Side-chain replacements in a minibinder designed against the transcriptional repressor NrdR

The target is the transcriptional repressor NrdR.

Target sequence: MECPNCHQNASRVIDSRPSDENRAIRRRRECENCGFRFTTFERIETAPLLVVKNDGTREPFSRKKILHGVMAAGQKRPISSEQFEHLVDQVENKVRKQGVSEISSKKIGQYVMDDLADLDDVAYIRFASIYREFKDMSSFMKTMEDMMAKKEKGN

Starting binder sequence: GYKEDFKAVIRMLMREHGMSVQEAIDFARYILKLIFEGIEGALKAGDEFMNTEEELKAMMAVQKELEADFEKAAKEVIAEEENQ

A model of the two together, with the target as the first chain:
Amino acid sequence: MECPNCHQNASRVIDSRPSDENRAIRRRRECENCGFRFTTFERIETAPLLVVKNDGTREPFSRKKILHGVMAAGQKRPISSEQFEHLVDQVENKVRKQGVSEISSKKIGQYVMDDLADLDDVAYIRFASIYREFKDMSSFMKTMEDMMAKKEKGN
Amino acid sequence: GYKEDFKAVIRMLMREHGMSVQEAIDFARYILKLIFEGIEGALKAGDEFMNTEEELKAMMAVQKELEADFEKAAKEVIAEEENQ
């Protein structure tokens, strides 16, 4: 690894410790050429993934954005932080399994809708309002039909 | 407006799901409320996951008109059911 002081590729690791909740290894290094000490972090590389938004713009995939969106939909509902985290983990796993470099926000939203449907009806309806982009009565009718279908299957 | 569409929804709930006129109105009103709660919640949270802030504001801007059309539809269906 190149030394930031002398730029020679001659460093040794003098200490290694977990960091970032075990998601990285913090390493203390010393340059064998000039003695300069520095710190590096080693993380598992993840493949880049872009989300294609409704307006055609692209942004990096963000677990935090999905989590924030489902928490907003589940506000004041009996849903624990652990349940939200689990739902988002499932969604992220489904997205990563596609093996693609780009995925639409609509496809991600569909995964969220599928998992919310089993978690909480109110959160489901609230998220559906933004997922379907409440543009006309067809969105309202679809939401009504989904809710009635759930009641019929609830035994 | 959407008055006639809302009337069709209310009648569908009555005929296909066995609701009284008031039950159908209450259920449809509740769903409409939840829809706008979802949009408002996303707007307040600054959630740009699905939609831009401008898109969410546009959805919220029609809320009062849609609610008024719904209430007009509800009154008309009640009157029609009372007259058979």

All structures and binding effects described here are predicted by a model, and none is an experimental observation.

Candidate 1, p.Asp5Val/p.Phe36Met, ranks lower than the starting design, which remains the running best. In the binder's first helix, valine lies against target Met137 just as aspartate does. In the second helix, Phe36 rests on target Phe134, whereas methionine finds no lasting contact. Losing this aromatic pairing is a plausible cost, although the two replacements cannot be judged separately.

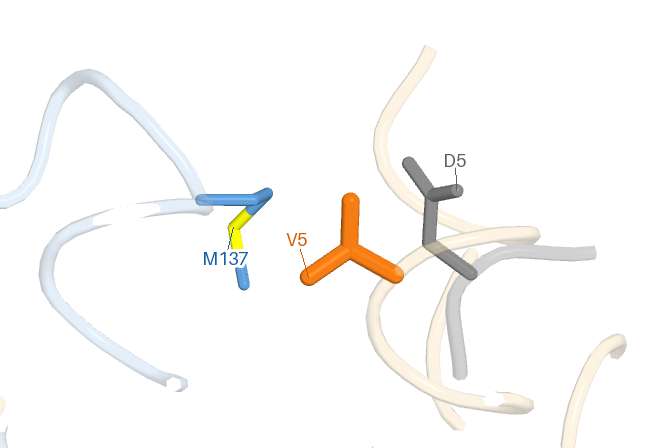
The p.Asp5Val replacement, with the old side chain in gray, the new one in orange and target Met137 in blue. In every panel, a dashed line is a polar contact in that particular model; the discussion ignores those that don't recur across predictions.

Candidate 2, p.Ala28Phe/p.Gly38Glu, comes out far behind in the prediction. Both original residues are small and sit in the second helix, Ala28 grazing target Phe140 and Met144, and Gly38 grazing target Arg126, Ser129 and Ile130. The model cannot place the altered binder reliably. One or both sites may lack room for a large side chain.

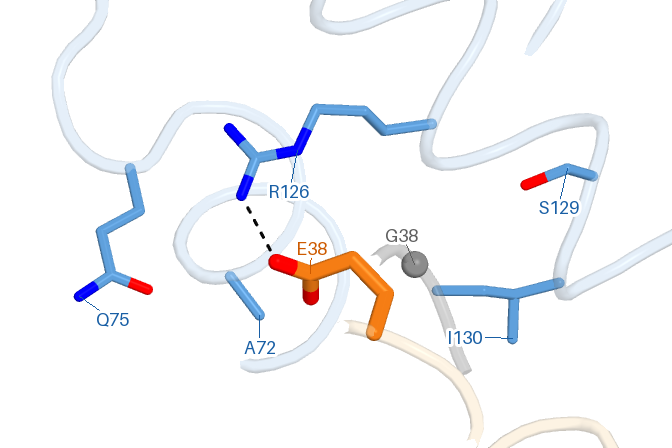
The p.Gly38Glu replacement with target Ala72, Gln75, Arg126, Ser129 and Ile130.

With candidate 3, p.His17Asn/p.Met50Gly, computed binding goes down. Met50, in the binder loop between the second and third helices, nestles among target Ser105, Lys106, Gly109, Phe127, Ile130 and Tyr131. Glycine keeps only the backbone hydrogen bond to target Asn54, probably leaving a partly hydrophobic pocket empty. In the first helix, asparagine also makes less contact with target Met148 than histidine does.

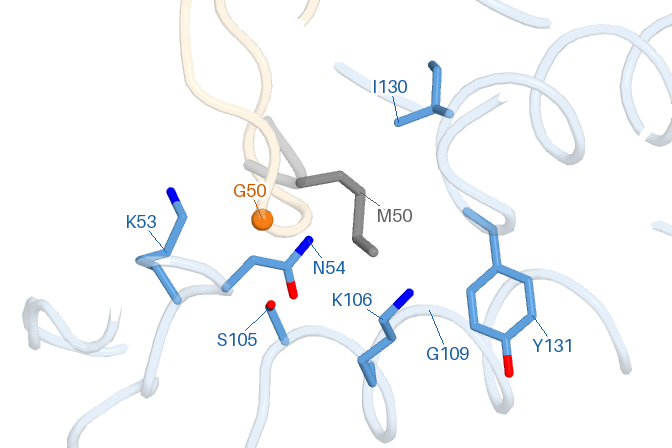
The p.Met50Gly replacement near target Asn54, Ser105, Ile130 and Tyr131.

Candidate 4 carries p.Asn51Trp alone and is less likely to bind, by the model. This loop position trades a hydrogen bond to target Glu133 for packing against target Asn54, Ile130, Arg132 and Glu133, plus a hydrogen bond to the Ile130 backbone. The broader contact does not explain the decline; a bulky ring may be awkward for the loop to accommodate.

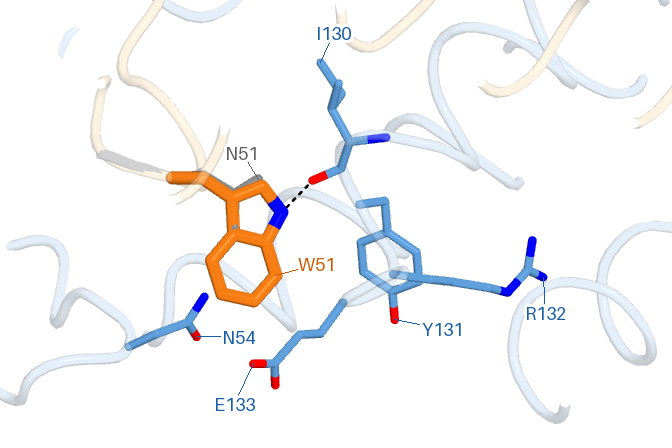
The p.Asn51Trp replacement beside target Asn54, Ile130, Arg132 and Glu133.

Candidate 5, p.Leu34Asp/p.Met59His, ranks far lower, and its bound arrangement is uncertain. In the running best, Leu34 of the second helix covers target Val122 and Ile125, while Met59 of the third lies along target Glu133. Burying a carboxylate against aliphatic side chains is generally costly, which makes the aspartate suspect, but the histidine may contribute too.

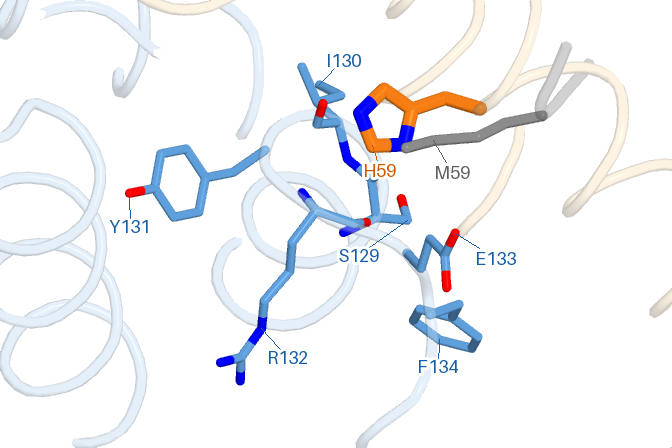
The p.Met59His replacement with the target stretch from Ser129 to Phe134.

For candidate 6, p.Met59Leu, computed binding goes down. Leucine gives up methionine's packing against target Glu133 and only brushes target Phe134 and Lys135, while binder Met50 loses touch with target Gly109. Since both side chains are hydrophobic, the longer reach and flexibility of methionine seem to matter here.

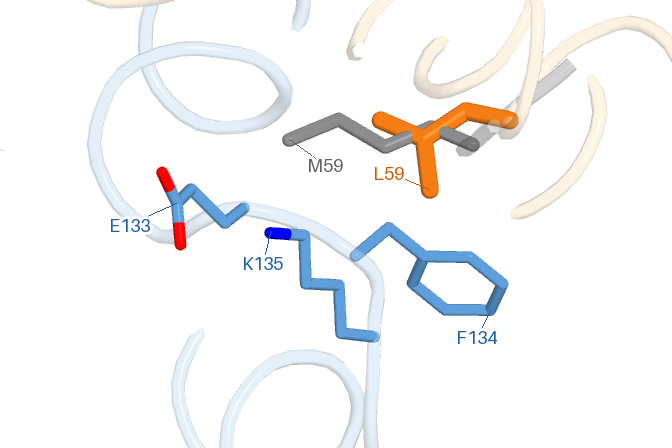
The p.Met59Leu replacement near target Glu133, Phe134 and Lys135.

Candidate 7, p.Tyr2Ile/p.Leu32Tyr, ranks about level with the running best and is not kept. Isoleucine at the start of the first helix loses most of tyrosine's contact with target Met137, while the new Tyr32 in the second helix meets target Phe140 as leucine does. Target Phe134 gains binder Gln63 as a neighbor and loses binder Phe36. The changes may be minor or may offset each other.

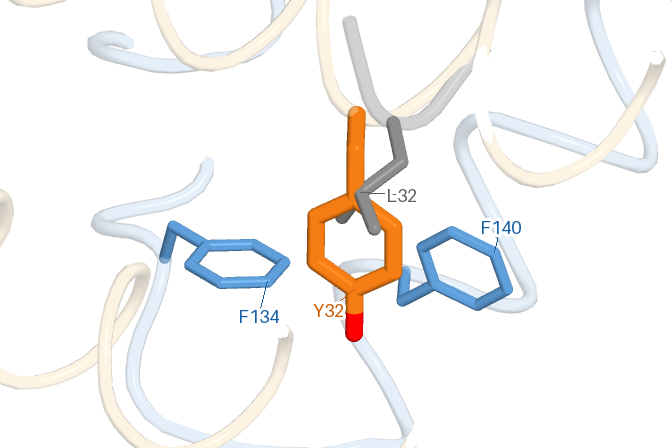
The p.Leu32Tyr replacement with target Phe134 and Phe140.

Candidate 8, p.Asp5Phe/p.Leu34Asp, is far less likely to bind, by the model. No dependable complex emerges to show what becomes of the contacts of Asp5 with target Met137 or of Leu34 with target Val122 and Ile125. This large drop shares Asp34 with candidate 5, strengthening the inference that the patch disfavors a negative charge, though neither candidate isolates it.

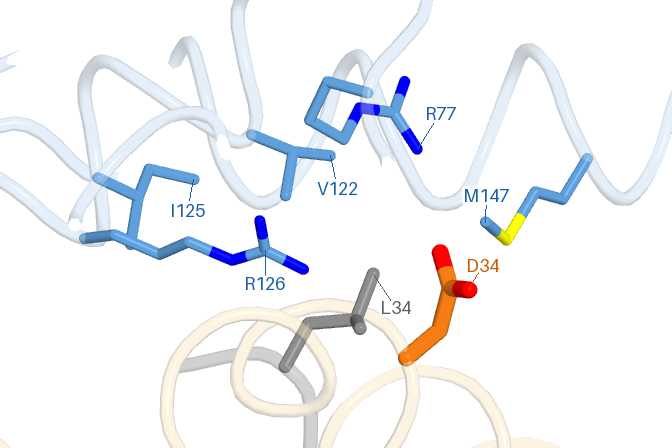
The p.Leu34Asp replacement with target Arg77, Val122, Ile125, Arg126 and Met147.

In candidate 9, p.Phe6Tyr/p.Leu34Trp, computed binding goes down sharply, and the binder's placement is unresolved. Phe6 of the first helix normally lies against target Met137 and Phe140, where an added hydroxyl could lack a hydrogen-bonding partner. Tryptophan may likewise be too large for leucine's place beside target Val122 and Ile125. Either could account for the loss.

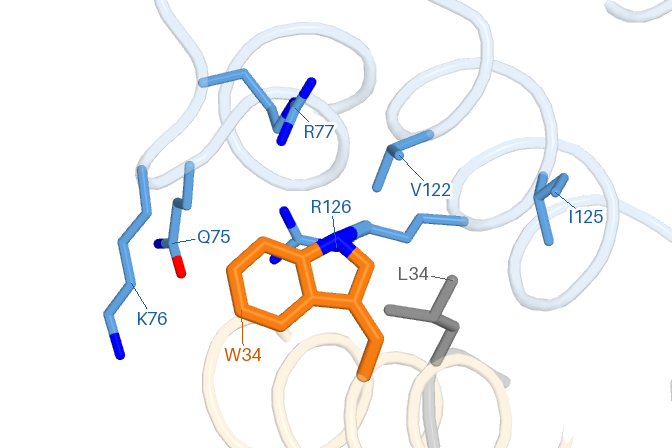
The p.Leu34Trp replacement near target Arg77, Val122, Ile125 and Arg126.

Candidate 10, p.Met50Leu/p.Val62Thr, comes out ahead in the prediction and becomes the running best, so both replacements are carried forward. Leu50 retains the contacts with target Ser105, Phe127, Ile130 and Tyr131, though in this structure it lacks those with Lys106 and Gly109 and the backbone bond to Asn54. Neither valine nor threonine at position 62, in the third helix, touches the target consistently here. Elsewhere, binder Ile35, Phe49 and Leu56 gain target Thr143, Val112 and Ile130, respectively. Leucine may let the loop settle more snugly, but the gain belongs to the pair.

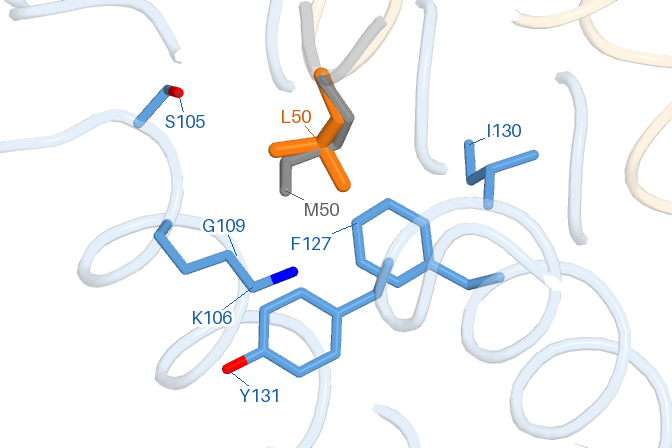
The p.Met50Leu replacement among target Ser105, Phe127, Ile130 and Tyr131.

Candidate 11 adds p.Gln63Ile and ranks higher, taking over as the running best. Glutamine at this third-helix position has no stable partner on the target, whereas isoleucine sits against target Phe134. Covering an aromatic ring with a branched hydrocarbon is a likely source of the benefit. Other contacts shift as well: binder Tyr30 reaches target Met147 and binder Ile31 reaches target Thr143, while binder Leu34 leaves target Val122.

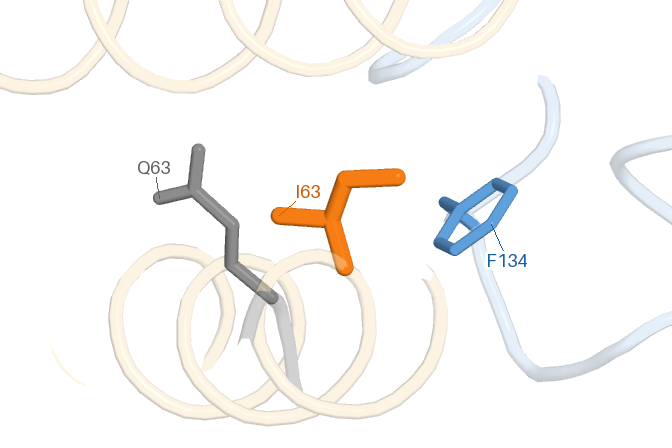
The p.Gln63Ile replacement beside target Phe134.

Candidate 12, p.Leu34His/p.Leu66Phe, leaves computed binding about unchanged, and the running best stands. His34 keeps leucine's contact with target Ile125 and exchanges target Met147 for Val122. In the third helix, Phe66 extends beyond target Phe134 to Asp136 and Met137, but binder Ile31 and Ile35 lose target Met144 and Phe140, respectively. Position 34 therefore need not be leucine, at least alongside Phe66, perhaps because histidine is moderate in size and mostly uncharged.

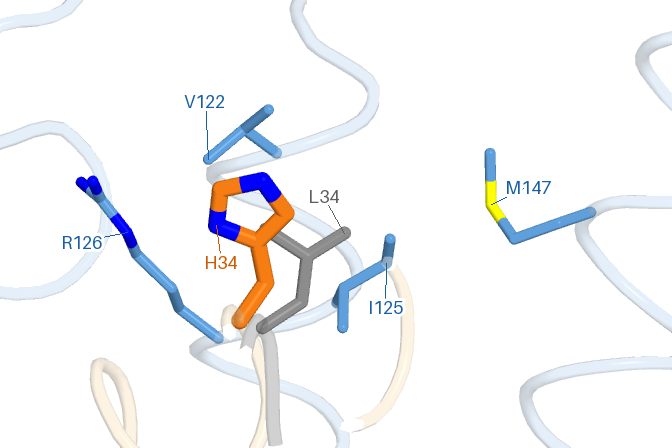
The p.Leu34His replacement with target Val122, Ile125, Arg126 and Met147.

Candidate 13, p.Asp5Met/p.Asp47Gln, comes out behind in the prediction. In the running best, loop residue Asp47 lies against target Lys65 and His68, with a backbone hydrogen bond to the former and a hydrogen bond to the latter. Glutamine touches only target Gly69, and binder Phe49 slips away from target Val112. Met5 preserves the contact with target Met137, so the likelier cause is the removal of a short acidic side chain from a basic patch.

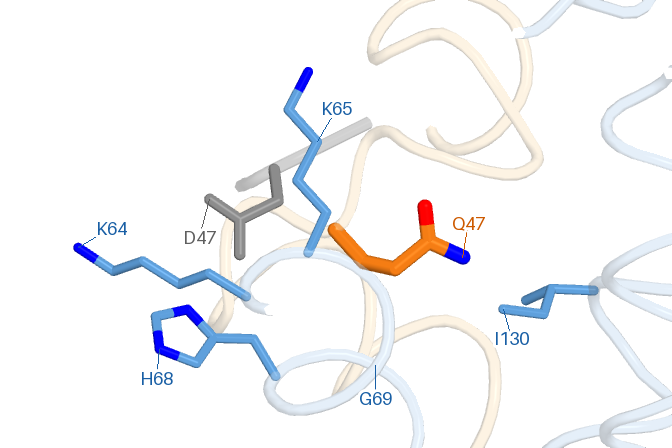
The p.Asp47Gln replacement near target Lys64, Lys65, His68 and Gly69.

The model ranks candidate 14, p.Phe27Ile/p.Thr62Trp, far lower. Phe27 in the second helix spans target Met144, Met147 and Met148, whose flexible sulfur-bearing chains suit an aromatic ring, and isoleucine holds none of them. Thr62 touches target Phe134 and Lys135 in the running best; tryptophan keeps these and adds Asp136. Binder Asp47 also loses its backbone bond to target Lys65. The uncovered methionines offer an explanation, though crowding by tryptophan cannot be excluded.

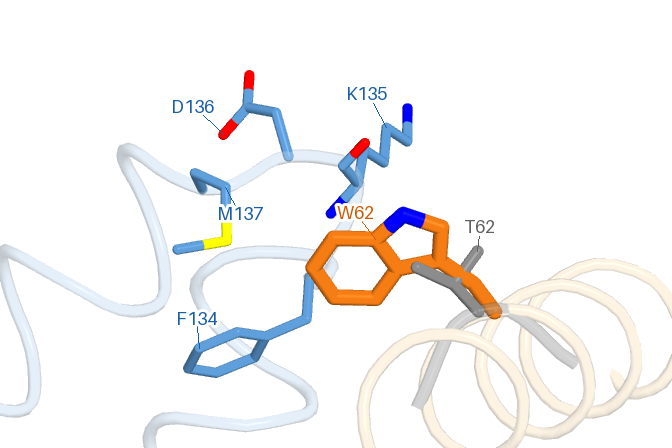
The p.Thr62Trp replacement with target Phe134, Lys135, Asp136 and Met137.

Candidate 15, p.Asp5Glu, is about as likely to bind as the running best, by the model, and is not adopted. Glutamate keeps both the negative charge and the contact with target Met137, and no other contact changes. This first-helix position appears indifferent to an extra methylene group.

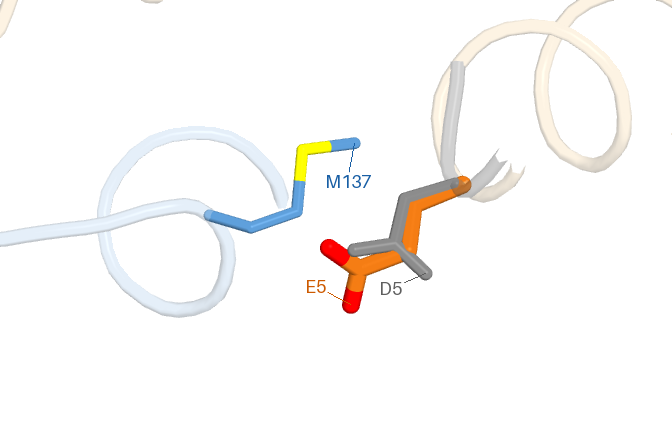
The p.Asp5Glu replacement beside target Met137.

With candidate 16, p.Ile63Tyr, computed binding stays about the same, so isoleucine is retained. Tyrosine also leans on target Phe134, while binder Ile31 loses target Met147. Together with candidate 11, this suggests that position 63 benefits from a nonpolar surface against the target ring, whether aliphatic or aromatic.

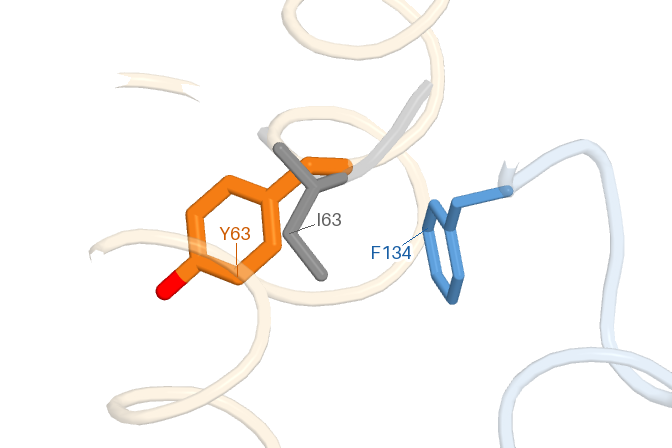
The p.Ile63Tyr replacement next to target Phe134.

Candidate 17, p.His17Asn/p.Tyr30Phe, comes out roughly even in the prediction and is set aside. Asn17 only skims target Met148, and Phe30 in the second helix only skims target Met147, where the original residues make fuller contact. Binder Leu13 picks up target Met148, which may compensate. The tolerance of Asn17 here suggests that Gly50 is the main liability in candidate 3.

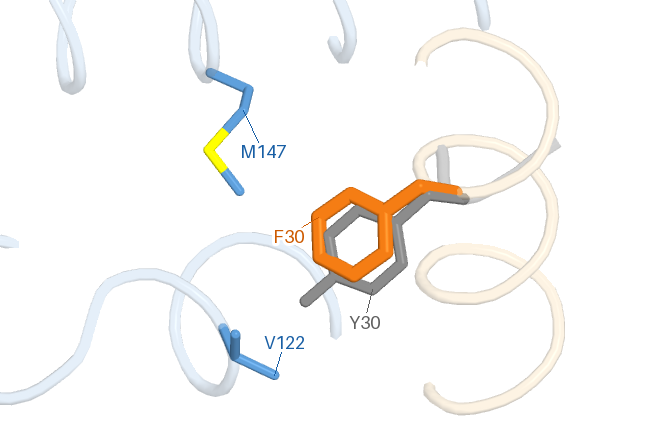
The p.Tyr30Phe replacement with target Val122 and Met147.

Candidate 18, p.Asn51Phe, ranks lower. In the running best, Asn51 makes only glancing contact with target Ile130 and Glu133. Phenylalanine presses against both, while binder Leu56 loses target Ile130. Unlike in candidate 4, there is no hydrogen bond to target Glu133 to forfeit, so a poor fit of aromatic bulk in this loop better explains the two results.

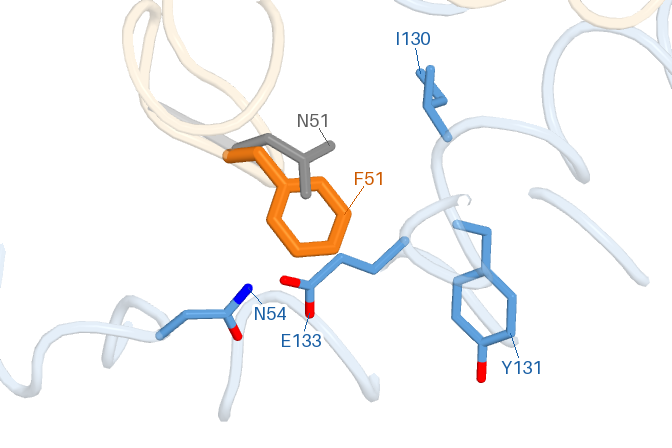
The p.Asn51Phe replacement near target Asn54, Ile130, Tyr131 and Glu133.

For candidate 19, p.Ile35Tyr, computed binding goes down. Ile35 in the second helix fits among target Phe134, Phe140 and Thr143. Tyrosine keeps these neighbors, reaches target Ile125, Ala128 and Ser129, and forms hydrogen bonds with target Ser139 and Thr143. Meanwhile binder Phe27 and Tyr30 lose target Met147, and binder Ile31 trades target Thr143 for Ile125. The larger ring may shift the helix at a cost that its new bonds do not repay.

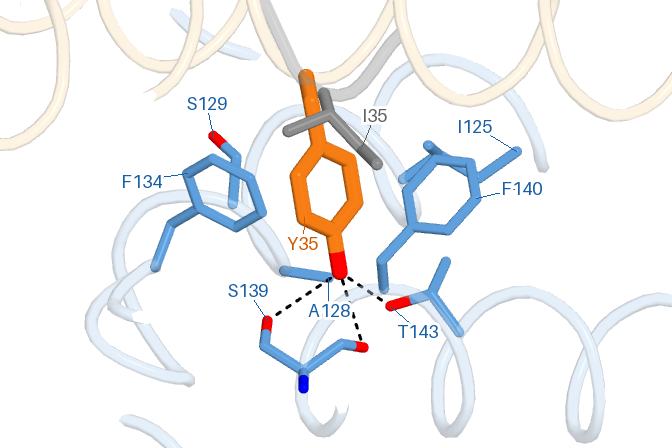
The p.Ile35Tyr replacement among target Ser129, Phe134, Ser139, Phe140 and Thr143.

The best design overall is candidate 11, which carries p.Met50Leu/p.Val62Thr/p.Gln63Ile. It ranks far higher than the starting design, and its interface is predicted with confidence.

Final binder sequence: GYKEDFKAVIRMLMREHGMSVQEAIDFARYILKLIFEGIEGALKAGDEFLNTEEELKAMMATIKELEADFEKAAKEVIAEEENQ

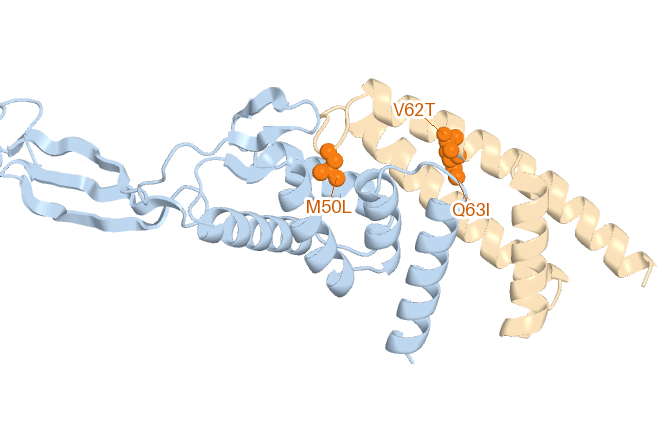
The final complex, with the target in pale blue, the binder in pale orange and binder Leu50, Thr62 and Ile63 as orange spheres.

The predictions favor a binder that covers NrdR's nonpolar surfaces with closely fitted hydrophobic side chains. Binder Phe6, Val9, Leu13, Phe27, Ile31 and Ile35 line the methionine-rich target helix from Met137 to Met148, with an aromatic ring apparently preferred at 27 and isoleucine preferred over tyrosine at 35. Target Phe134 is surrounded by binder Ile35, Ile39, Met59, Thr62, Ile63 and Leu66. Here methionine does better than leucine at 59, and isoleucine does better than glutamine at 63, with tyrosine about its equal.

In the binder loop, the model favors Phe49 and Leu50 against target Phe127 and its neighbors, the leucine having been tested only together with Thr62. Acidic residues complement this packing, with binder Asp47 at target Lys65 and His68, and the untested Glu37 in a salt bridge with target Arg126. Single replacements argue against aromatic rings at binder positions 35 and 51, even though they add contacts. Paired replacements argue, less firmly, against aspartate or tryptophan at 34, enlarging Ala28 or Gly38, removing the ring at 27 or 36, and stripping the side chain from 50.